A single lysine in a loop of the target, engaged by two aspartates from the binder's light chain, was the most distinctive feature of this site. Around it lay a mostly helical surface that mixed acidic, basic and greasy side chains. The target was an HTH araC/xylS-type domain-containing protein from a Bacteroidota bacterium; domains of this family typically bind DNA. The binder was an antibody Fv, made of a heavy and a light variable domain.

Target sequence: MKPSKHEHDLVLKAIIEHYTSTQFTAQRLAEIIGITEKRLNDICHTHFGKTPARLIQNYRIQRALEYHAEMGEENFNCILVGFDNHRRYVTALKKYRSTLKQ

Starting binder sequence: VH: DVQLQESGPGLVKPSQSLSLTCSVTGYSITSGASYSWIRQFPGNKLEWMGYIGYRANTIFNPSLKSRFSITRDTSKNQFFLKLNSVTTEDTATYYCTRHNILQLGDVFWGQGTSVTVSS VL: DIQLTQTTSSLSASLGDRVTISCRASQDIDLGLNWYQQKPDGTVKLLIYYALLRASGVPSRFTASGSGRDYSLAISNLEQEDIATYFCQQAPIPPWTFGGGTKLEIK

The predicted pose of the binder on its target:
Amino acid sequence: MKPSKHEHDLVLKAIIEHYTSTQFTAQRLAEIIGITEKRLNDICHTHFGKTPARLIQNYRIQRALEYHAEMGEENFNCILVGFDNHRRYVTALKKYRSTLKQ
Amino acid sequence: DVQLQESGPGLVKPSQSLSLTCSVTGYSITSGASYSWIRQFPGNKLEWMGYIGYRANTIFNPSLKSRFSITRDTSKNQFFLKLNSVTTEDTATYYCTRHNILQLGDVFWGQGTSVTVSS
Amino acid sequence: DIQLTQTTSSLSASLGDRVTISCRASQDIDLGLNWYQQKPDGTVKLLIYYALLRASGVPSRFTASGSGRDYSLAISNLEQEDIATYFCQQAPIPPWTFGGGTKLEIK
């Protein structure tokens, strides 16, 4: 069954609304919009070319880069964008920046 | 509810400084949003000049180098553009805009003010 | 700096038509793209944010698509009020940059 435009809009809106929660995962995203994780994976692959987890992570990093500009990187805390672990944040940031070089 | 209004001189001579004001109503400029100056040249090209955050941090387009600054007056709820050593290439319509990290769809533009640099 | 290319600088269509405006980024911008409408009087409003989502008050005949480097804005059932120039803009990476615009006229 093909993903509808309504479903992928719901995915993006849920990410925008909930990304700051450290408890917000791909599983929680699927629960919020009322679909299975398998369906969520299909939607994200078809429309965004990424897994749901990657889409959430990339959104969080984009917001972090704006916070770096707004307040200075030294004043930024990754919990502001939903990371509860600094090491995971640094890893995600490195990964995001390496894709920009391609 | 949020309104932005640009004001300033419409004509500036080469080598002088351009000064513009953005007046913000309906929202405090210290309350969590960021504000940009964007200009549109003849021929429609848009250029983001820089922004000022709610904590007064600034980021500038490298293309403007040291000619450009943004300041603010929180008591008047205004922020300002200053562009030094203008040339005819600085002729443009200047817009101030508001954006918000937490509300991506919350983007507002002022009406724009036309500035001509001519002797 | 990220370049955004709108290859069609102007287009003309009839009332009721459907048109599509394209924007290609010089690199993957991961949905970090907005669409703006600039009316002939110079007023600008946000149509689409985060590549796909309609801003408040934007009619459903405006739709958007794309991912990665390639993005599109579609306008169906064209109305007289749609006479405007349409710009894409990348948001996440300063300096923020704009496409060159696509001017839409109704014949």

Residues were numbered sequentially along each chain shown. Every structure was modelled and every verdict on binding was a prediction from the modelled interface; nothing was measured.

In the starting design, light Asp28 and Asp30 formed salt bridges with target Lys50. Light Tyr50, Leu52 and Leu53 covered a greasy patch around target Leu12. The heavy chain gathered around target Glu70, with Ser34, Tyr51, Asn57 and Ile101 all touching it. Each trial below was compared with the parent, the best design at that point.

### Trial 1: heavy p.Ser34Phe

The sequence containing heavy p.Ser34Phe was predicted to bind the target more loosely, so the parent stayed. In CDR-H1, Ser34 had hydrogen-bonded to target Glu70; Phe34 only packed against it. Light Gln27 gained packing on target Leu100. A likely reason is that a nonpolar ring was a poor exchange for a polar partner beside an acid.

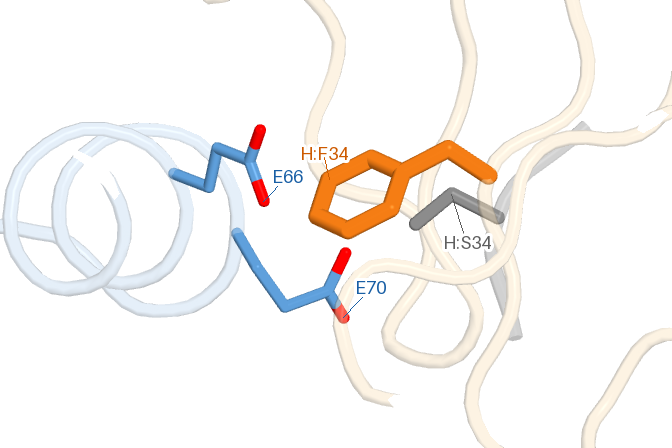
Heavy p.Ser34Phe beside target Glu66 and Glu70, with the old side chain in gray, the new one in orange and the target's residues in blue. The close-ups each come from a single predicted structure, whose polar contacts are dashed; some don't hold up in repeat predictions, and the text doesn't count them.

### Trial 2: heavy p.Ile101Leu/p.Leu104Ser

It seems that heavy p.Ile101Leu/p.Leu104Ser, when placed in the parent, was inconsequential for predicted binding; the pair was not carried forward. Both positions lie in CDR-H3. Ile101 had packed on target Glu66, Tyr67 and Glu70, but Leu101 kept only Glu66. Leu104 had packed on target Tyr59 and Arg63, and Ser104 held neither steadily. Heavy Ser34 also lost its hydrogen bond to Glu70, and light Asp28 its salt bridge with Lys50. The contacts do not explain why so many losses cost so little.

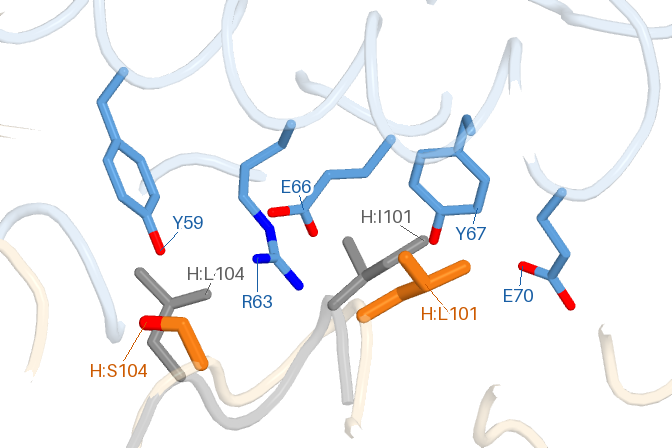
Heavy p.Ile101Leu/p.Leu104Ser with target Tyr59, Arg63, Glu66, Tyr67 and Glu70.

### Trial 3: heavy p.Gly53Asp

Heavy p.Gly53Asp vs. the parent: weaker, by prediction, and the parent was kept. Gly53, in CDR-H2, had lain near target Glu70 without firm contact. Asp53 packed on that residue, bringing one negative charge close to another. Nearby, heavy Tyr51 lost its packing on target Ala69, and heavy Asn57 its packing on Glu70 and Met71. Repulsion between the two acids probably contributed.

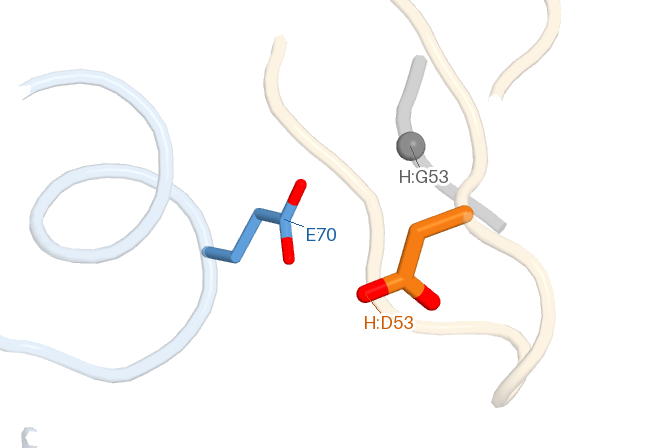
Heavy p.Gly53Asp beside target Glu70.

### Trial 4: light p.Ile93Gln

Per the model, binding after light p.Ile93Gln, relative to the parent, moved neither up nor down, and the parent was retained. Ile93, in CDR-L3, had packed on target Leu100; Gln93 made no lasting contact. Heavy Asn57 also lost its packing on target Glu70. The contact with Leu100 may have contributed little to begin with.

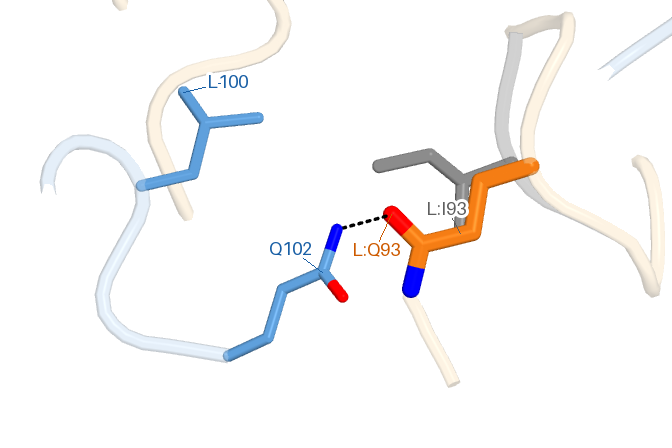
Light p.Ile93Gln with target Leu100 and Gln102.

### Trial 5: heavy p.Gly53Gln/light p.Tyr50Lys

Curator note: with heavy p.Gly53Gln/light p.Tyr50Lys in place, the binder plausibly bound the target much worse, as predicted, and the parent stood. Gly53 had only neared target Glu70, whereas light Tyr50, in CDR-L2, had packed on target Leu12, Ile16 and Tyr59. The model could not place either new side chain reliably. Exchanging an aromatic ring for a charged chain on a greasy patch is a plausible cause, but the pair was not separated.

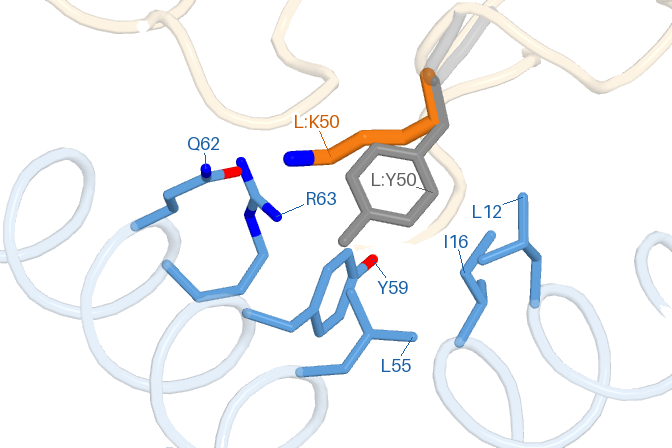
Light p.Tyr50Lys, laid onto the earlier design's pose, with target Leu12, Ile16, Leu55, Tyr59, Gln62 and Arg63.

### Trial 6: heavy p.His99Arg/light p.Leu52Ala

The sequence containing heavy p.His99Arg/light p.Leu52Ala was predicted to bind the target more tightly and became the new parent. In CDR-H3, His99 had merely neared target Glu70; Arg99 formed a salt bridge with target Glu66. In CDR-L2, Leu52 had packed on target Leu12 and Phe48, while the smaller Ala52 made only marginal contact. Heavy Ser34 gained packing on Glu70 and the backbone of light Ala64 a hydrogen bond to target Lys5; heavy Asn57 lost its packing on Glu70. The new charge pairing may have helped, though neither mutation was tested alone.

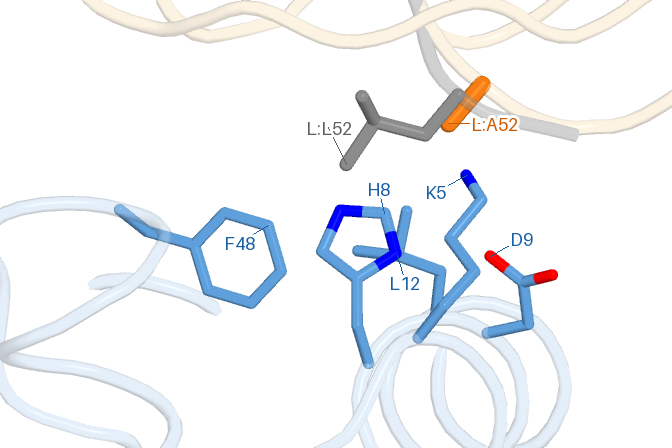
Light p.Leu52Ala with target Lys5, His8, Asp9, Leu12 and Phe48.

### Trial 7: light p.Tyr50Ile/p.Ala52Asn

It seems that light p.Tyr50Ile/p.Ala52Asn, when placed in the parent, was strongly unfavorable to predicted binding; the parent did not change. Ile50 still packed on target Ile16 and Tyr59 but lost Leu12, which Asn52 now packed against instead. Loss of the tyrosine's aromatic ring is one possible reason, but these modest contact changes do not account for so large a drop.

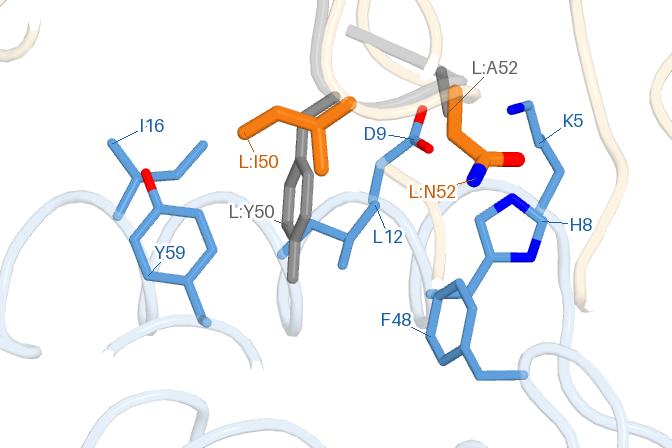
Light p.Tyr50Ile/p.Ala52Asn with target Lys5, His8, Asp9, Leu12, Ile16, Phe48 and Tyr59.

### Trial 8: heavy p.Ser34Thr/light p.Leu31Pro

Heavy p.Ser34Thr/light p.Leu31Pro vs. the parent: far weaker, by prediction, so the pair was dropped. Ser34 had hydrogen-bonded to and packed on target Glu70, and light Leu31, in CDR-L1, had packed on target Phe48. Neither replacement could be positioned with confidence, so contacts offer no explanation. Proline's rigidity may have disturbed the light-chain loop.

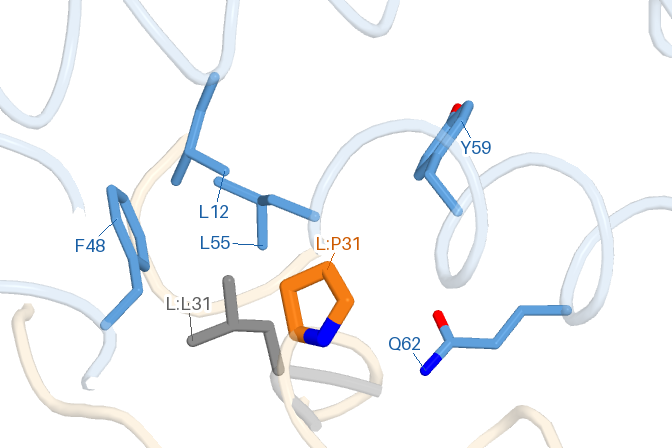
Light p.Leu31Pro with target Leu12, Phe48, Leu55, Tyr59 and Gln62.

### Trial 9: heavy p.Asn57Ala/p.Ile101Leu

Per the model, binding after heavy p.Asn57Ala/p.Ile101Leu, relative to the parent, moved downward, and the parent remained. In CDR-H2, Asn57 had hydrogen-bonded to the backbone of target Ala69 and packed on Met71 and Gly72; Ala57 only skirted Ala69 and Glu70. Leu101 exchanged Arg63 for Glu70 while keeping Glu66 and Tyr67. Light Asp30 gained a hydrogen bond to target Gln62. Losing the asparagine's polar side chain is the likelier cost, though the pair was tested together.

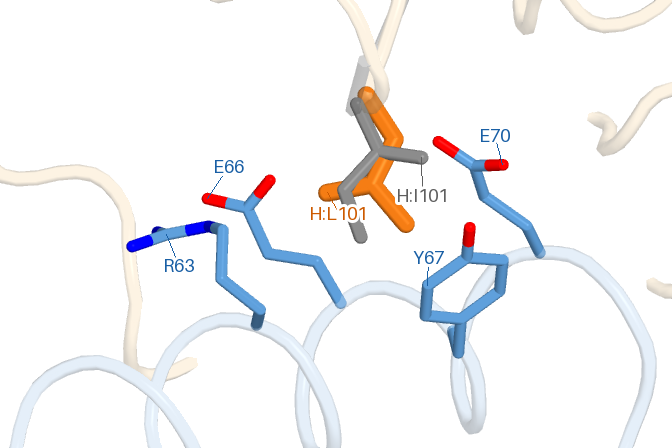
Heavy p.Ile101Leu with target Arg63, Glu66, Tyr67 and Glu70.

### Trial 10: heavy p.Tyr54Trp/light p.Gly32Asn

Curator note: with heavy p.Tyr54Trp/light p.Gly32Asn in place, the binder plausibly bound the target better, as predicted, and this design became the parent. In CDR-H2, Tyr54 had packed on target Met71; Trp54 packed on Glu70. In CDR-L1, Asn32 came near target Gln62, Arg63 and Tyr96, where Gly32 had approached only Gln62. Light Asp30 gained hydrogen bonds to Gln62 and Tyr96, and light Tyr50 one to Gln62. Losses were heavy Ser34's packing on Glu70, heavy Asn57's on Met71, and light Gln27's hydrogen bond to the backbone of Leu100. The added polar contacts may explain the gain, but not which mutation earned it.

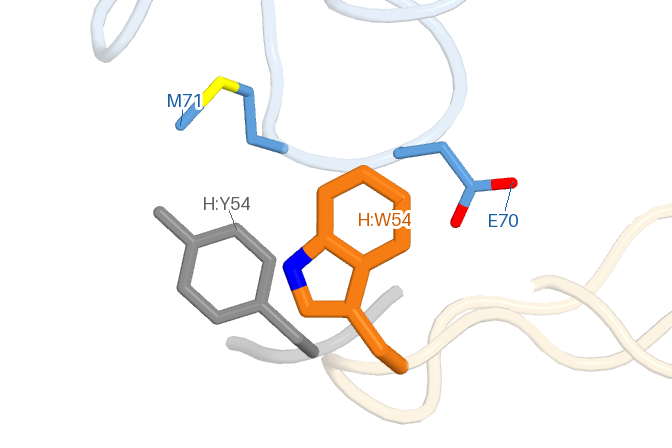
Heavy p.Tyr54Trp with target Glu70 and Met71.

### Trial 11: heavy p.Arg55Ile/p.Arg99Gly

The sequence containing heavy p.Arg55Ile/p.Arg99Gly was predicted to bind the target far more loosely and was set aside. Ile55 packed on target Met71, as Arg55 had. Arg99 had paired with Glu66 despite lying close to target Arg63, a like charge; Gly99 touched nothing steadily. Also lost were heavy Leu104's packing on Arg63, light Asp30's hydrogen bond to Tyr96 and light Tyr50's packing on Ile16. The missing salt bridge is a probable contributor.

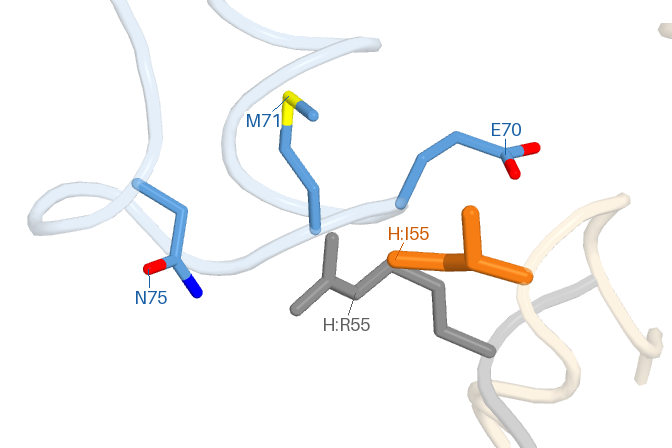
Heavy p.Arg55Ile with target Glu70, Met71 and Asn75.

### Trial 12: heavy p.Tyr51Leu

It seems that heavy p.Tyr51Leu, when placed in the parent, was unfavorable to predicted binding, and the parent was unchanged. Tyr51, in CDR-H2, had lain close to target Ala69 and Glu70; Leu51 packed on Glu70. Heavy Trp54 moved from Glu70 to Tyr67 and Met71, and heavy Ile101 gained Glu70. Light Asp30 lost its salt bridge with Lys50 and its hydrogen bond to Asn58. Removing a polar, aromatic side chain beside an acid may have been the cause.

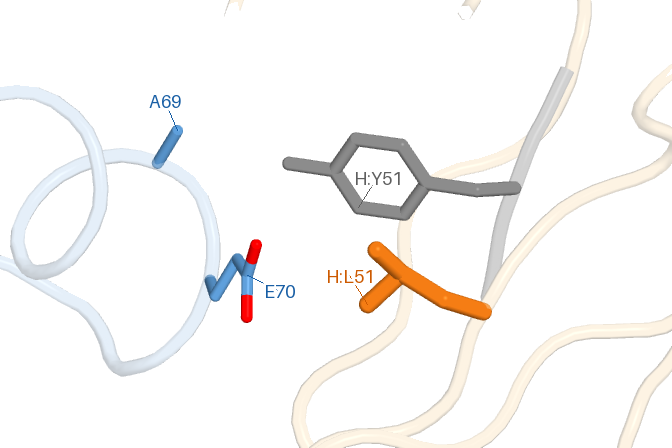
Heavy p.Tyr51Leu with target Ala69 and Glu70.

### Trial 13: light p.Asp28Trp/p.Tyr49Gln

Light p.Asp28Trp/p.Tyr49Gln vs. the parent: far weaker, by prediction, and neither mutation was kept. Asp28, in CDR-L1, had hovered near target Lys50 and Leu100, while framework Tyr49 had neared Ile16. Neither new side chain had a dependable modelled position. Losing a negative charge near Lys50 may have hurt, but the contacts cannot settle it.

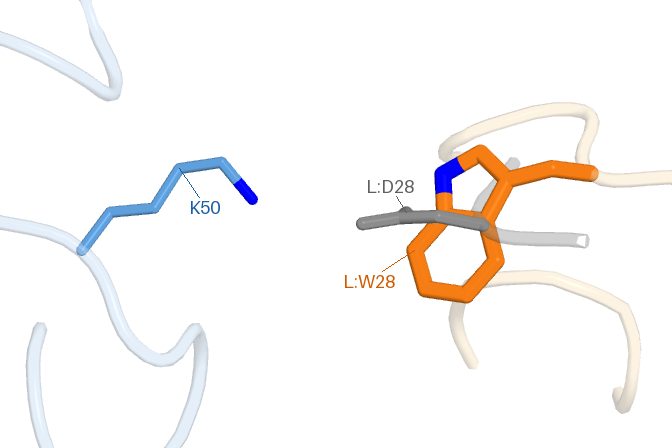
Light p.Asp28Trp beside target Lys50.

### Trial 14: heavy p.Arg99Gln/light p.Leu31Met

Per the model, binding after heavy p.Arg99Gln/light p.Leu31Met, relative to the parent, moved sharply downward; the parent held. Met31 packed on target Phe48 just as Leu31 had, but Gln99 made no steady contact in place of the salt bridge with Glu66. Heavy Asn57 gained a hydrogen bond to the backbone of Glu70. Heavy Trp54 lost Glu70, and light Ser67 lost both its hydrogen bond to the backbone of His47 and its packing on Phe48. Uncharged glutamine could not replace the arginine's charge pairing, a likely part of the loss.

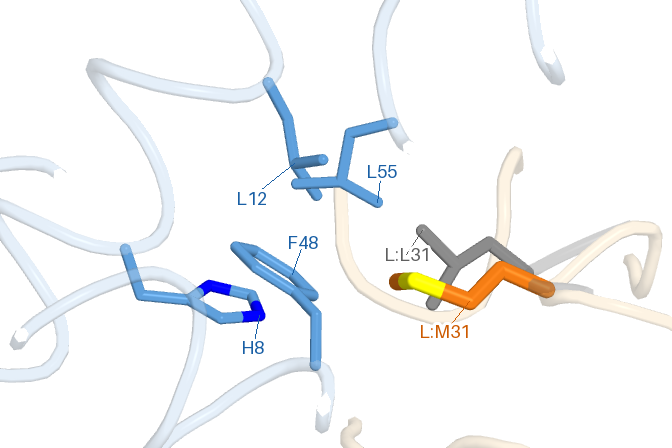
Light p.Leu31Met with target His8, Leu12, Phe48 and Leu55.

### Trial 15: heavy p.Tyr51Val

Curator note: with heavy p.Tyr51Val in place, the binder plausibly bound the target much worse, as predicted, and the parent was retained. Val51 only came near Glu70. Heavy Trp54 exchanged Glu70 for Met71, heavy Asn57 gained a hydrogen bond to the backbone of Glu70, and heavy Ile101 gained packing there. Light Asp30 lost its hydrogen bond to Tyr96, and light Ser67 its bond to the backbone of His47. As with leucine, the loss of a polar aromatic side chain is the simplest inference; the contacts do not show why valine fared worse.

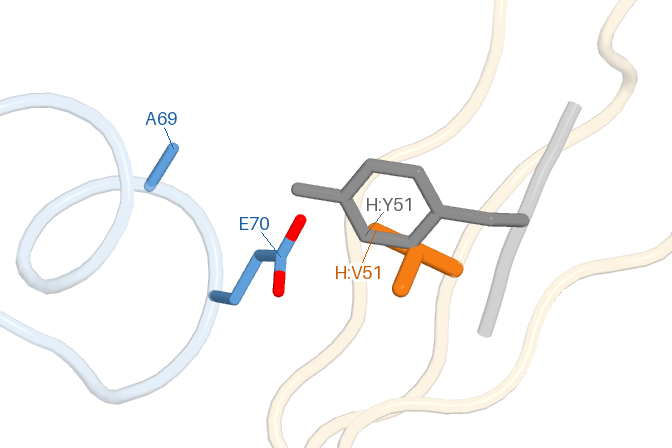
Heavy p.Tyr51Val with target Ala69 and Glu70.

### Trial 16: heavy p.Asn57Gly/p.Leu104Ser

The sequence containing heavy p.Asn57Gly/p.Leu104Ser was predicted to bind the target more loosely, leaving the parent in place. Asn57 had hydrogen-bonded to the backbone of Ala69 and packed on Glu70; Gly57 did neither. Ser104 gave up packing on Tyr59 and Arg63 for a hydrogen bond to Tyr59. Light Gln27 regained its hydrogen bond to the backbone of Leu100, light Asp30 packed on Asn58 and light Asn32 on Gln62. Hydrogen bonds from light Asp30 to Tyr96 and light Tyr50 to Gln62 disappeared. Loss of the asparagine side chain probably mattered, though the pair was not split.

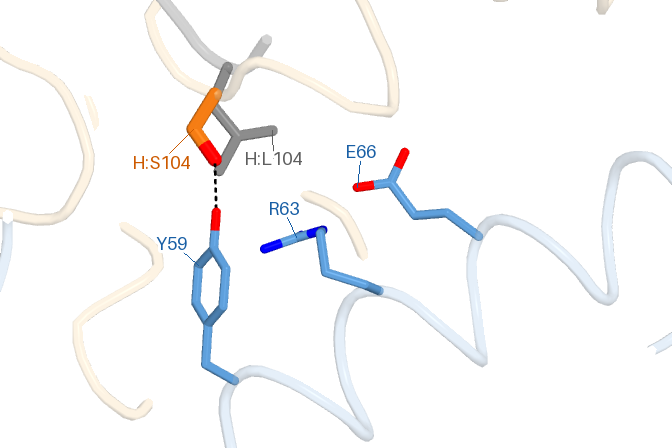
Heavy p.Leu104Ser with target Tyr59, Arg63 and Glu66.

### Trial 17: heavy p.Ile101Phe

It seems that heavy p.Ile101Phe, when placed in the parent, was favorable to predicted binding, and it was adopted. Ile101 had packed on Glu66 and Tyr67; Phe101 packed on both and on Glu70, while its backbone hydrogen-bonded to Arg63. Light Asp28 gained packing on Leu100 and light Tyr50 on Gln62. Heavy Leu104 lost Arg63, light Tyr50 lost Ile16, and light Ser67 lost its bond to the backbone of His47. The larger aromatic side chain probably covered more of this mixed surface.

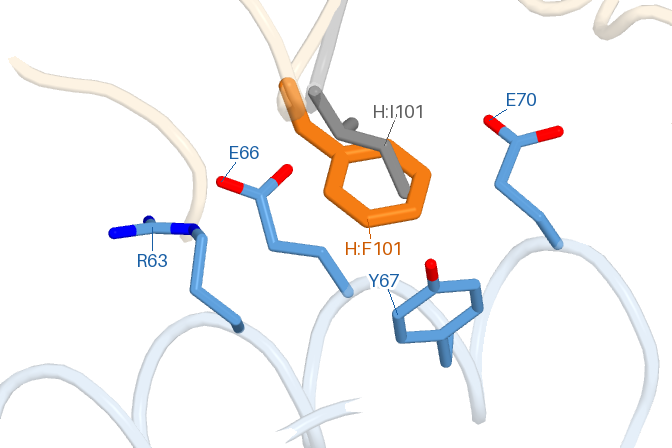
Heavy p.Ile101Phe with target Arg63, Glu66, Tyr67 and Glu70.

### The final design

The design from trial 17 was the best overall, predicted to bind far better than the start. It carried heavy p.Tyr54Trp/p.His99Arg/p.Ile101Phe and light p.Gly32Asn/p.Leu52Ala.

Final binder sequence: VH: DVQLQESGPGLVKPSQSLSLTCSVTGYSITSGASYSWIRQFPGNKLEWMGYIGWRANTIFNPSLKSRFSITRDTSKNQFFLKLNSVTTEDTATYYCTRRNFLQLGDVFWGQGTSVTVSS VL: DIQLTQTTSSLSASLGDRVTISCRASQDIDLNLNWYQQKPDGTVKLLIYYAALRASGVPSRFTASGSGRDYSLAISNLEQEDIATYFCQQAPIPPWTFGGGTKLEIK

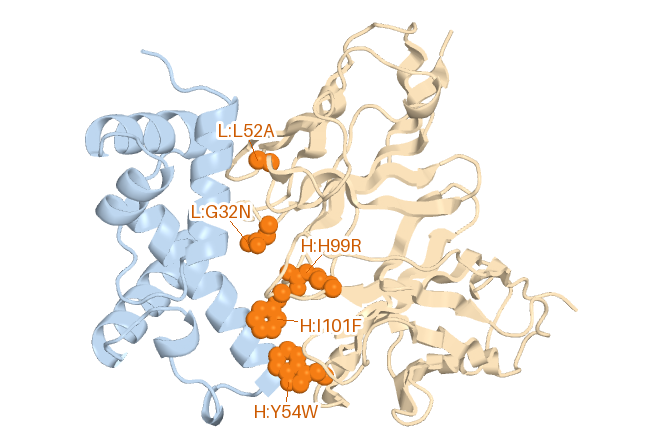
The whole final complex, with the target in pale blue, the binder in pale orange and the side chains that differ from the start as orange spheres.

### What this target wants from a binder

The predictions favored a heavy chain that met the acidic stretch around target Glu66 and Glu70 with aromatic, polar and basic side chains. At heavy 101, phenylalanine was the clearest gain, since it was tested alone. Heavy 51 favored tyrosine over leucine or valine, also in single tests. At heavy 99, arginine suited Glu66, and both designs that removed it fell far, though each carried a second mutation. Asparagine at heavy 57 appeared worth keeping: alanine and glycine each accompanied a loss, while their partner mutations, p.Ile101Leu and p.Leu104Ser, had together been neutral in the starting design. Tryptophan at heavy 54 and asparagine at light 32 arrived together, so their shares remain unknown.

On the light chain, Asp30 paired with target Lys50 in the final model and was never mutated. Tyrosine at light 50 looked well suited to the patch around Leu12 and Tyr59, although both replacements were tested in pairs. Light 52 tolerated alanine in an improved design, and light 93 accepted glutamine without predicted cost.

The predictions advise against an added acid near Glu70, as at heavy 53, and against phenylalanine at heavy 34. More tentatively, they caution against losing the negative charge at light 28 or altering leucine at light 31, where every test included another mutation.